# Shaping an antibody around a lysine on a bacterial oxidoreductase subunit

A lysine at the start of a helix, with an arginine beside it, marks this site on the bacterial molybdopterin oxidoreductase 4Fe-4S cluster-binding subunit protein. The binder was an antibody Fv. All structures and outcomes here were computed, so they describe predicted interface quality and were never measured.

Target sequence: MFKKELTCIVCPRGCKLTVTKENEQDDLAVSGNFCKRGINYGINEILNPTRQVTSTVRINGAVYKRLPVITDKEIVKGDIFKVMEELNKVTVEAPVKYGDIVIKNILNSDVNIIASRSM

Starting design: VH: QVQLVQSGAEVKKPGASVKVSCKAFGYTFTDYSSHWVRQAPGQGLEWVGWIHNFAANKNYAQKFQGRVTMTRDTSISTAYMELSRLRSDDTAVYYCARENGETMPLDIWGQGTMVTVSS VL: DIQMTQSPSSVSASVGDRVTIACRASESVYKYLNWYQQRPGKAPQLLIYAADNLESGVPSRFSGSGSGTDFTLTINSLQPEDFATYYCQQGLVLPETFGGGTKLEIK

Modelled complex:
Amino acid sequence: MFKKELTCIVCPRGCKLTVTKENEQDDLAVSGNFCKRGINYGINEILNPTRQVTSTVRINGAVYKRLPVITDKEIVKGDIFKVMEELNKVTVEAPVKYGDIVIKNILNSDVNIIASRSM
Amino acid sequence: QVQLVQSGAEVKKPGASVKVSCKAFGYTFTDYSSHWVRQAPGQGLEWVGWIHNFAANKNYAQKFQGRVTMTRDTSISTAYMELSRLRSDDTAVYYCARENGETMPLDIWGQGTMVTVSS
Amino acid sequence: DIQMTQSPSSVSASVGDRVTIACRASESVYKYLNWYQQRPGKAPQLLIYAADNLESGVPSRFSGSGSGTDFTLTINSLQPEDFATYYCQQGLVLPETFGGGTKLEIK
């Protein structure tokens, strides 16, 4: 059984939400909400944590074959696979400087992929 | 194009059950919720119930408790409403509608499914 | 449950008229009040959401106002395509509820 308690911040009510799942294969359920907005809030807080993504892309003309890259903002965890797919399509040419944009607006977002070292 | 497409008209006898489907196109089904609303001939709109398209949450109008079951199949972006122990006053057009998660109106409606219950 | 009372139940008007339809909730729904238009033989369509926001593609002659328990839909300069039935609906709490409808007929 999964159980997580949250405070809803959608409005000043501050409902005390409980997000539960009885078995791993079951859908999440939200209780304690006054209105339907609390259901969506509770689900999103469990499923869509954000994080910066670090990875590599191909580079030509450098000592190493891969350039380290990082997102310049946090990205939704559920999008990480899509980000990796886009990174696999990219090859950059040396030299690159720390902070250079490798992919602008990845997945039509406001997030860029930038070089995390100079090469 | 964003739309909801419902299954075809049904003719049933009293005591039978009916299951109406509602397939979503052009948007991410699990980001939204589904409502079912019926309209008897010459009458107004009557809310039947609601199901979250991702979470396990559901709610039915009191008069349908015990007779209605709402489900959804996220793999085919389809919501379902099943109404059992049909009687003649269940004769109505049954609509599915999408709830916009931010402001919560029913912003997209299906074409409606006529269910006729007669001896 | 929140009861929605809509008035009048019907109204006759001429093209070019201004029409006002009222909706009252039995308890506060804040601004979570929506208006729908239903033409004969068609599914309802969202007209106004959150009391006073026009849905995309809705003509500017439609407007909504109110908050809490008392809400109004106004149609300025009525057009032939506006003859339909109008419903209010609270979308804040489950179970959701509709008003009884207002049928707008051409005079």
């Amino acid at each position: 059984m999964f159980k997580k308690e949250l405070t809803c911040i959608v409005c000043p009510r501050g409902c005390k939400l409980t997000v539960t799942k009885e078995n791993e294969q079951d859908d999440l359920a939200v209780s304690g909400n006054f209105c339907k907005r609390g259901i969506n809030y509770g689900i999103n807080e469990i499923l869509n944590p954000t994080r910066q993504v670090t990875s590599t892309v191909r580079i030509n003309g450098a000592v190493y074959k891969r350039l380290p890259v990082i997102t310049d903002k946090e990205i939704v965890k559920g999008d990480i696979f899509k980000v990796m797919e886009e990174l696999n399509k990219v090859t950059v040419e040396a030299p690159v400087k720390y902070g250079d944009i490798v992919i602008k607006n990845i997945l039509n977002s406001d997030v860029n992929i930038i070089a995390s070292r100079s090469m | 194009q964003v739309q909801l497409v419902q299954s075809g008209a049904e003719v049933k006898k009293p005591g039978a059950s009916v299951k109406v489907s509602c397939k979503a196109f052009g948007y991410t089904f699990t980001d939204y919720s589904s409502h079912w609303v019926r309209q008897a001939p010459g009458q107004g709109l009557e809310w039947v119930g609601w199901i979250h398209n991702f979470a396990a949450n559901k709610n039915y109008a009191q008069k349908f408790q015990g007779r209605v079951t709402m489900t959804r199949d996220t793999s085919i972006s389809t919501a379902y409403m099943e109404l059992s122990r049909l009687r003649s006053d269940d004769t109505a057009v049954y609509y599915c509608a999408r709830e916009n998660g931010e402001t919560m109106p029913l912003d997209i409606w299906g074409q409606g499914t006529m269910v006729t219950v007669s001896s | 449950d929140i009861q929605m009372t809509q008035s009048p139940s019907s109204v006759s008007a001429s093209v070019g008229d201004r029409v006002t339809i009222a909706c009252r909730a039995s308890e506060s729904v804040y601004k979570y009040l929506n208006w729908y238009q239903q033409r004969p033989g068609k599914a309802p369509q969202l007209l106004i959401y959150a009391a006073d926001n026009l849905e995309s593609g809705v003509p500017s002659r439609f407007s909504g106002s109110g908050s809490g328990t008392d809400f109004t839909l106004t149609i300025n300069s009525l057009q032939p395509e506006d003859f339909a039935t109008y419903y209010c609906q609270q979308g804040l709490v489950l179970p959701e509820t509709f008003g009884g409808g207002t049928k707008l007929e051409i005079k």

Numbering runs sequentially along each chain. Antibody residues are marked HC (heavy chain) or LC (light chain), and unmarked residues belong to the target.

In the starting model, Lys36 formed salt bridges with HC Glu99 and LC Glu96, while Arg37 lay against LC Tyr32 and HC Met104. CDR-H2 covered Ile39, Ile43 and Leu47 farther along the helix. Each variant was built from, and compared with, the incumbent, the best design up to that point.

## 1. HC E99G/G101N

The CDR-H3 mutations HC E99G/G101N were predicted to impair binding. HC Glu99 had paired with Lys36, whereas HC Gly101 had only grazed Asn40. The variant had no reliable pose, so the missing negative charge is a plausible cause that cannot be separated from the new asparagine.

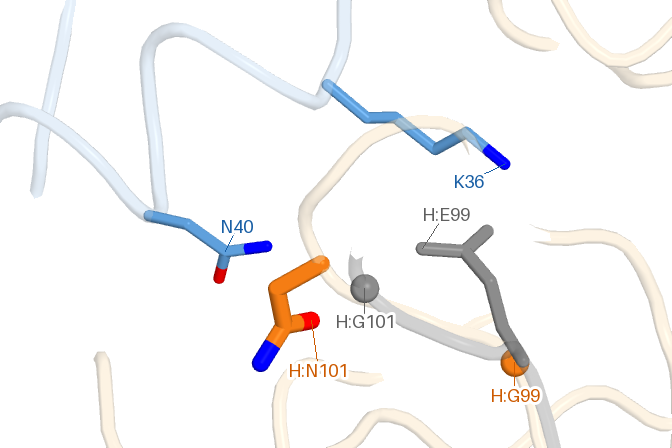
HC E99G/G101N laid onto the earlier pose, with old side chains gray, new ones orange, and target Lys36 and Asn40 blue. Throughout, dashed lines are the polar contacts of just the one model drawn; the discussion ignores those that don't recur across predictions.

## 2. HC A55S/E99A/M104L

HC A55S/E99A/M104L gave a large predicted loss. HC Ala55 in CDR-H2 had rested on Ile43, and HC Met104 in CDR-H3 on Lys36 and Arg37. The new contacts could not be placed with confidence, but alanine, like glycine, cannot replace the salt bridge of HC Glu99.

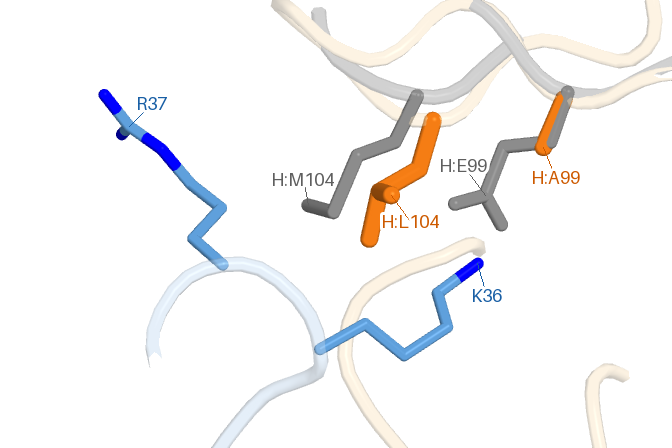
HC E99A/M104L laid onto the earlier pose, near Lys36 and Arg37.

## 3. LC Y32I/L92Y/L94Y

LC Y32I/L92Y/L94Y was computed to be unfavorable. LC Tyr32 in CDR-L1 had hydrogen-bonded to Arg37, which an isoleucine side chain cannot do. In CDR-L3, LC Leu92 had touched Phe34 and Cys35, and LC Leu94 had touched Lys36. Tyrosines may have crowded this stretch, although no dependable pose emerged to show it.

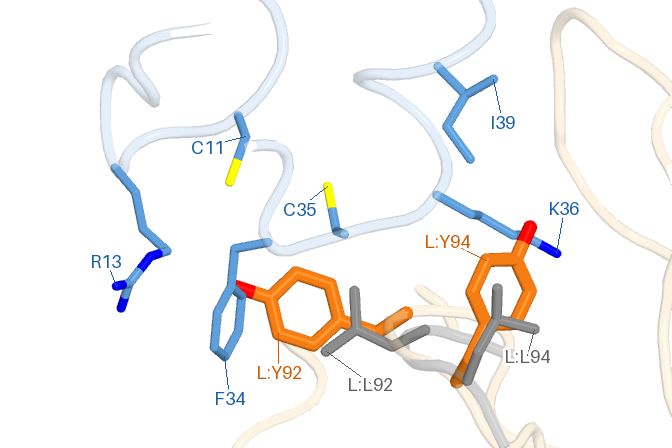
LC L92Y/L94Y with target residues including Phe34, Cys35 and Lys36.

## 4. HC G101H and LC Y30E

A large predicted gain followed HC G101H and LC Y30E, and this variant became the incumbent. HC His101 lay against Asn40 and hydrogen-bonded to it, where glycine had hardly reached. In CDR-L1, LC Glu30 replaced a tyrosine that had no steady contact and formed a salt bridge with Arg37.

The pose also shifted. LC Leu92 gained a backbone hydrogen bond with Lys36, while CDR-H2 gave up some packing on Asp27, Lys36 and Ile39. Both mutations supplied a complementary polar partner, so neither can take sole credit.

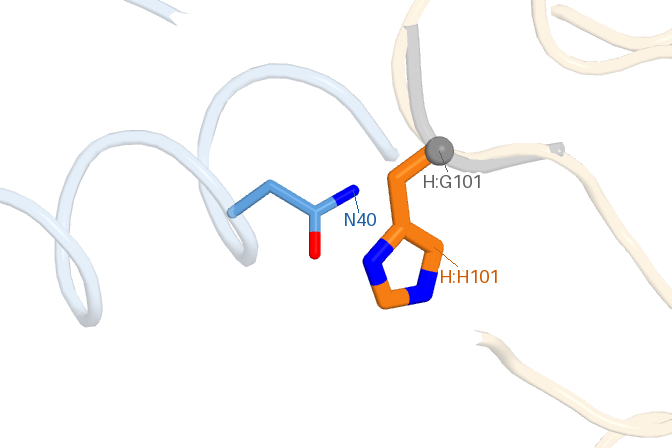
HC G101H beside Asn40, with the old binder laid onto the new pose.

## 5. HC W50M/M104Q and LC Y49Q

HC W50M/M104Q with LC Y49Q was predicted to impair binding severely. HC Trp50 in CDR-H2 had covered Ile39, but methionine made no lasting contact, suggesting that the broad ring was useful. HC Gln104 still touched Lys36 and Arg37, and framework position LC 49 had no steady contact before or after. LC Glu30 also lost its salt bridge.

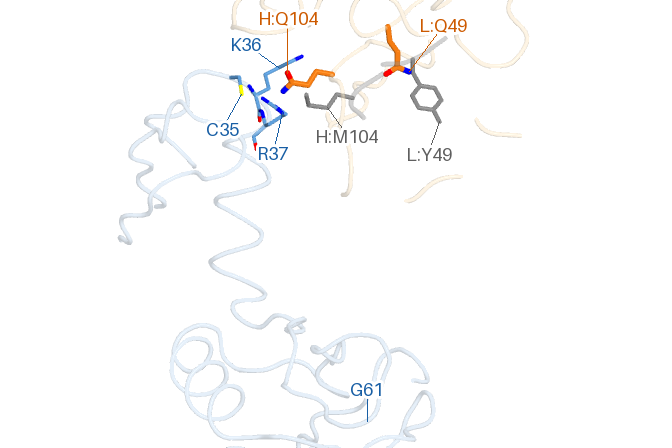
HC M104Q and LC Y49Q with Cys35, Lys36, Arg37 and Gly61.

## 6. LC Y32K/N53K

LC Y32K/N53K produced a predicted loss. The ring of LC Tyr32 had lain against Arg37, and lysine put a probably repulsive positive charge there. LC Leu92 also lost its backbone bond with Lys36. Position LC 53 in CDR-L2 did not engage the target in either form.

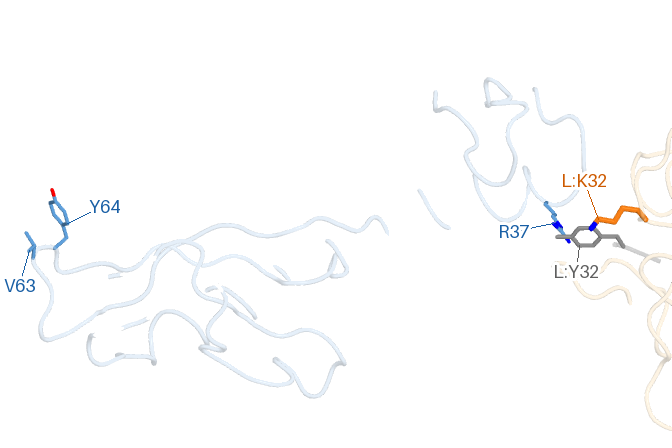
LC Y32K with Arg37, Val63 and Tyr64.

## 7. HC F54H and LC L94V

Combining HC F54H with LC L94V was computed to be unfavorable. HC Phe54 in CDR-H2 had spanned Ile43 and Leu47, whereas the smaller, more polar histidine reached only Ile43. LC Val94 still met Lys36, but the backbone of LC Gly91 lost its hydrogen bond to that lysine. Either loss could have mattered.

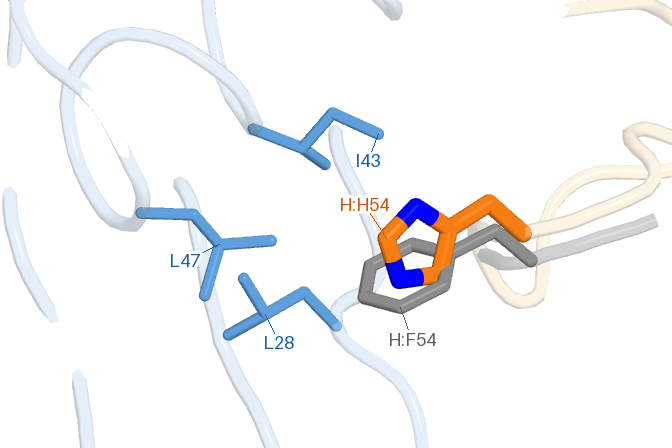
HC F54H with Leu28, Ile43 and Leu47.

## 8. HC E99D and LC Y32S

HC E99D with LC Y32S was predicted to impair binding. The shorter HC Asp99 kept the salt bridge to Lys36. LC Ser32, however, lost the tyrosine's packing on Arg37, and LC Glu30 no longer paired with that arginine. Together with the loss of LC Leu92's backbone bond, this suggests a loosened light chain.

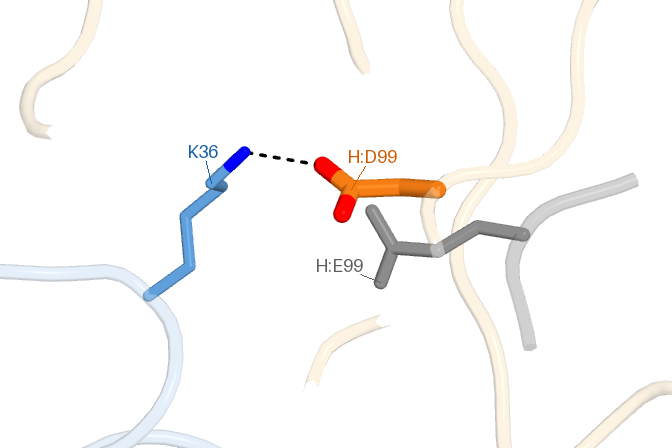
HC E99D beside Lys36.

## 9. HC M104L and LC E30D/E96D

HC M104L with LC E30D/E96D was computed to be favorable, and all three mutations were carried forward. The shortened acids kept their salt bridges, LC Asp30 with Arg37 and LC Asp96 in CDR-L3 with Lys36. HC Leu104 retained methionine's contact with Lys36 but not with Arg37. Less flexible side chains may cost less to hold in place, though the contacts alone do not explain the gain.

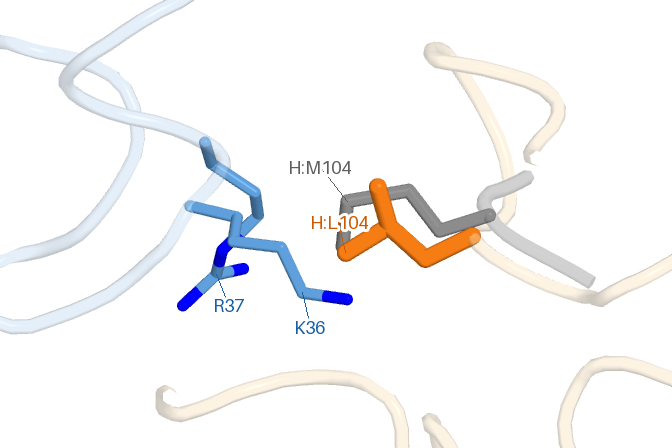
HC M104L with Lys36 and Arg37.

## 10. LC L92I/D96A

Against the new incumbent, LC L92I/D96A brought a large predicted loss. Alanine removed an acid that had paired with Lys36. LC Leu92 had touched Cys35 and Arg37 and bonded to the backbone of Lys36, an arrangement that a beta-branched isoleucine might disturb. Without a trustworthy pose, both explanations remained tentative.

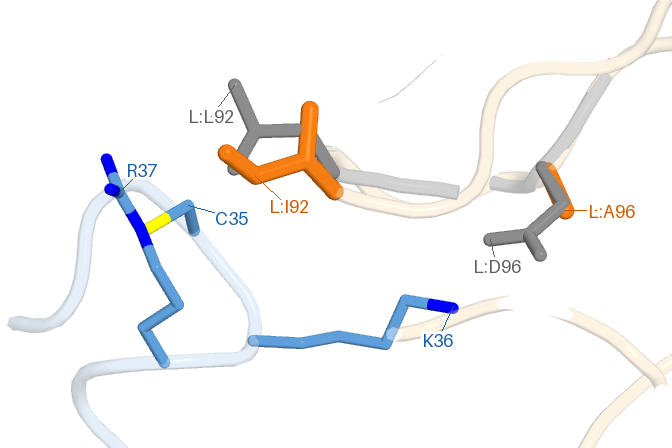
LC L92I/D96A laid onto the earlier pose, near Cys35, Lys36 and Arg37.

## 11. HC E99D/L104D

A predicted loss came from HC E99D/L104D. HC Asp99 stayed paired with Lys36, and HC Asp104 added a salt bridge to Arg37. Meanwhile LC Asp30 lost its own bridge to Arg37, and the LC Gly91 backbone switched from Lys36 to Arg37. The added acid appears to have displaced an existing partner.

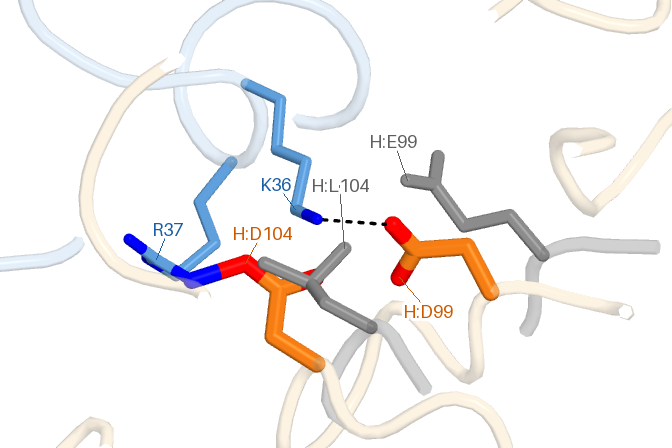
HC E99D/L104D with Lys36 and Arg37.

## 12. HC F54Y/E99Q

HC F54Y/E99Q was predicted to impair binding. HC Tyr54 preserved the packing on Ile43 and Leu47. Neutral HC Gln99 offered Lys36 a hydrogen bond in place of a salt bridge, probably a poorer match for its charge. HC Leu104 also parted from Lys36, and LC Asp30 lost its bridge to Arg37.

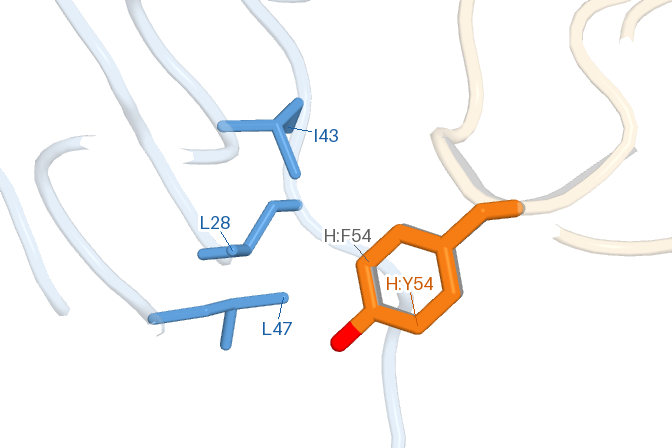
HC F54Y with Leu28, Ile43 and Leu47.

## 13. HC F54Y and LC D30L/G91Y

HC F54Y with LC D30L/G91Y was computed to be strongly unfavorable. HC Tyr54 again kept its hydrophobic contacts, which points toward the light chain. LC Leu30 could not pair with Arg37, and LC Tyr91 only brushed Lys36, where glycine's backbone had made a hydrogen bond. Neighboring LC Leu92 lost its hold too, as though the added bulk had displaced CDR-L3.

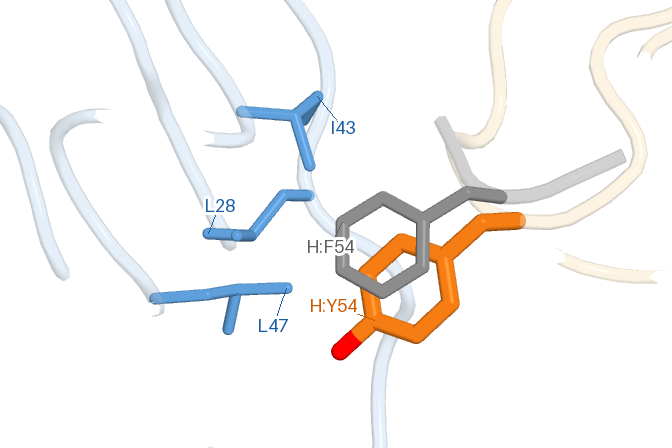
HC F54Y near Leu28, Ile43 and Leu47, with the old binder laid onto the new pose.

## 14. HC A56F and LC L92W

The predicted loss from HC A56F and LC L92W was large. HC Phe56 in CDR-H2 kept its backbone bond with Leu28 and added contact with Asp27. LC Trp92 kept its backbone bond with Lys36 but traded contact with Arg37 for Phe34, and the LC Asp30 salt bridge disappeared. Poorer engagement of Arg37 may have outweighed the extra aromatic surface.

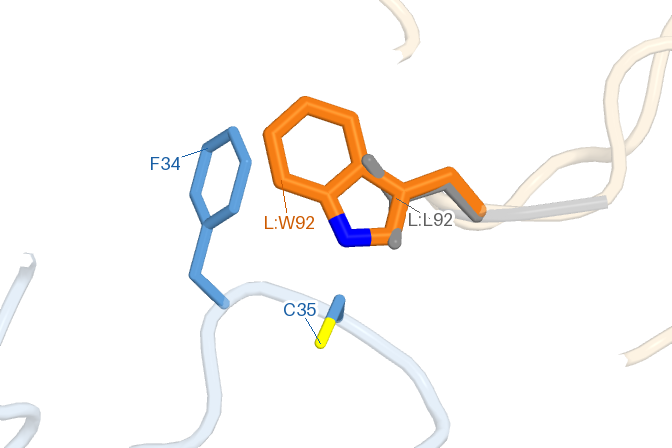
LC L92W near Phe34 and Cys35, with the old binder laid onto the new pose.

## 15. LC V93W/D96K

LC V93W/D96K was predicted to impair binding greatly. LC Val93 in CDR-L3 had rested on Phe34, and LC Asp96 had paired with Lys36. The variant could not be positioned reliably. Repulsion between the lysines is a likely cause, although the bulky tryptophan may have contributed.

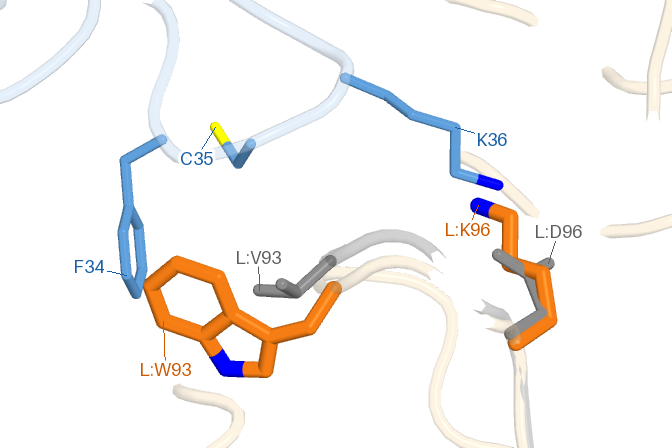
LC V93W/D96K laid onto the earlier pose, near Phe34, Cys35 and Lys36.

## 16. HC L104W and LC L92E

HC L104W with LC L92E led to a large predicted loss. HC Trp104 reached beyond Lys36 to Arg37 and Asn40. LC Glu92 formed a salt bridge with Arg37 but gave up leucine's packing and backbone bond, while LC Asp30 lost its bridge. As in variant 11, a new acid seemed to compete for an arginine that was already paired.

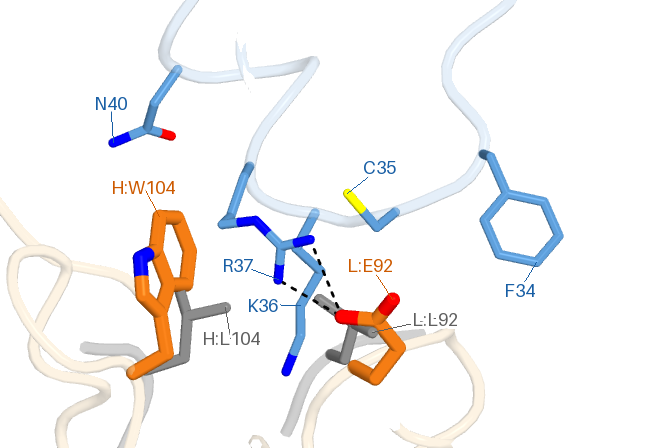
HC L104W and LC L92E with Phe34, Cys35, Lys36, Arg37 and Asn40.

## 17. HC S34T and LC D30R/V93G

HC S34T with LC D30R/V93G was computed to be highly unfavorable. Reversing the charge at LC 30 removed the bridge to Arg37 and left the new arginine just skimming Cys11. LC Gly93 lost valine's contact with Phe34, and LC Leu92 lost its backbone bond. HC 34 in CDR-H1 had no steady contact either way, making the light-chain mutations the likelier cause.

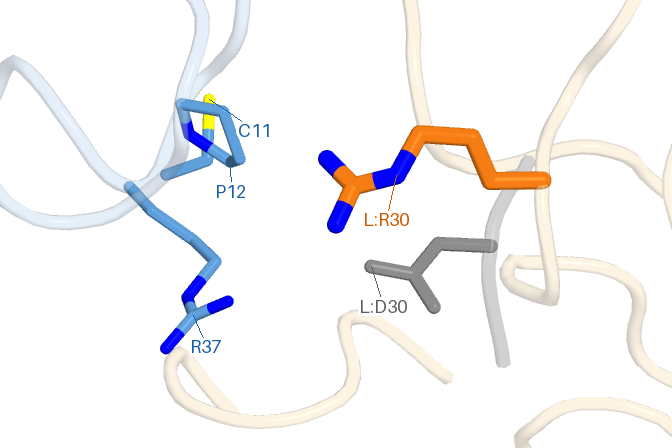
LC D30R with Cys11, Pro12 and Arg37.

## The final design and what the target wants

Variant 9 was the best overall, differing from the start by HC G101H/M104L and LC Y30D/E96D. It represented a large predicted gain over the start, and its interface was modelled with moderate confidence.

Final sequence: VH: QVQLVQSGAEVKKPGASVKVSCKAFGYTFTDYSSHWVRQAPGQGLEWVGWIHNFAANKNYAQKFQGRVTMTRDTSISTAYMELSRLRSDDTAVYYCARENHETLPLDIWGQGTMVTVSS VL: DIQMTQSPSSVSASVGDRVTIACRASESVDKYLNWYQQRPGKAPQLLIYAADNLESGVPSRFSGSGSGTDFTLTINSLQPEDFATYYCQQGLVLPDTFGGGTKLEIK

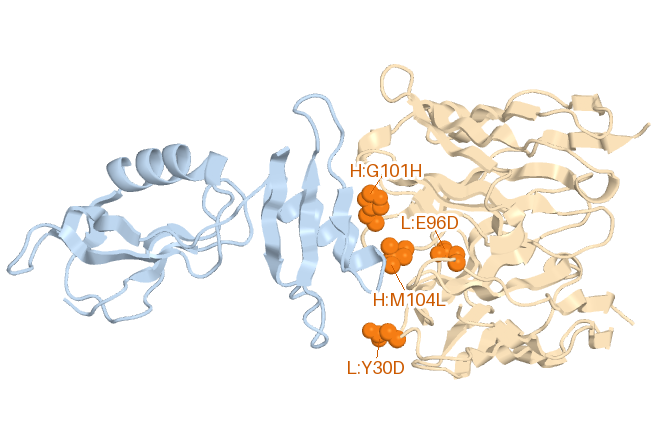
The final complex, with the target pale blue, the binder pale orange and side chains that differ from the start as orange spheres.

Because mutations came in groups, preferences at single positions are inferences. The predictions favor acids at HC 99 and LC 96 for the charge of Lys36, with leucines at HC 104 and LC 94 packed against that lysine and backbone hydrogen bonds from LC Gly91 and LC Leu92. For Arg37 they favor an acid at LC 30 and tyrosine at LC 32, and for Asn40 a hydrogen-bonding partner such as HC His101. Hydrophobic cover completes the interface, with HC Trp50 on Ile39, HC Phe54 on Ile43 and Leu47, and LC Val93 on Phe34.

The predictions disfavor neutralizing those acids, placing positive charge near Lys36 or Arg37, and putting bulky aromatics at LC 91 to 94. They also argue against further acids around Arg37, where each extra salt bridge came at the expense of the one from LC Asp30.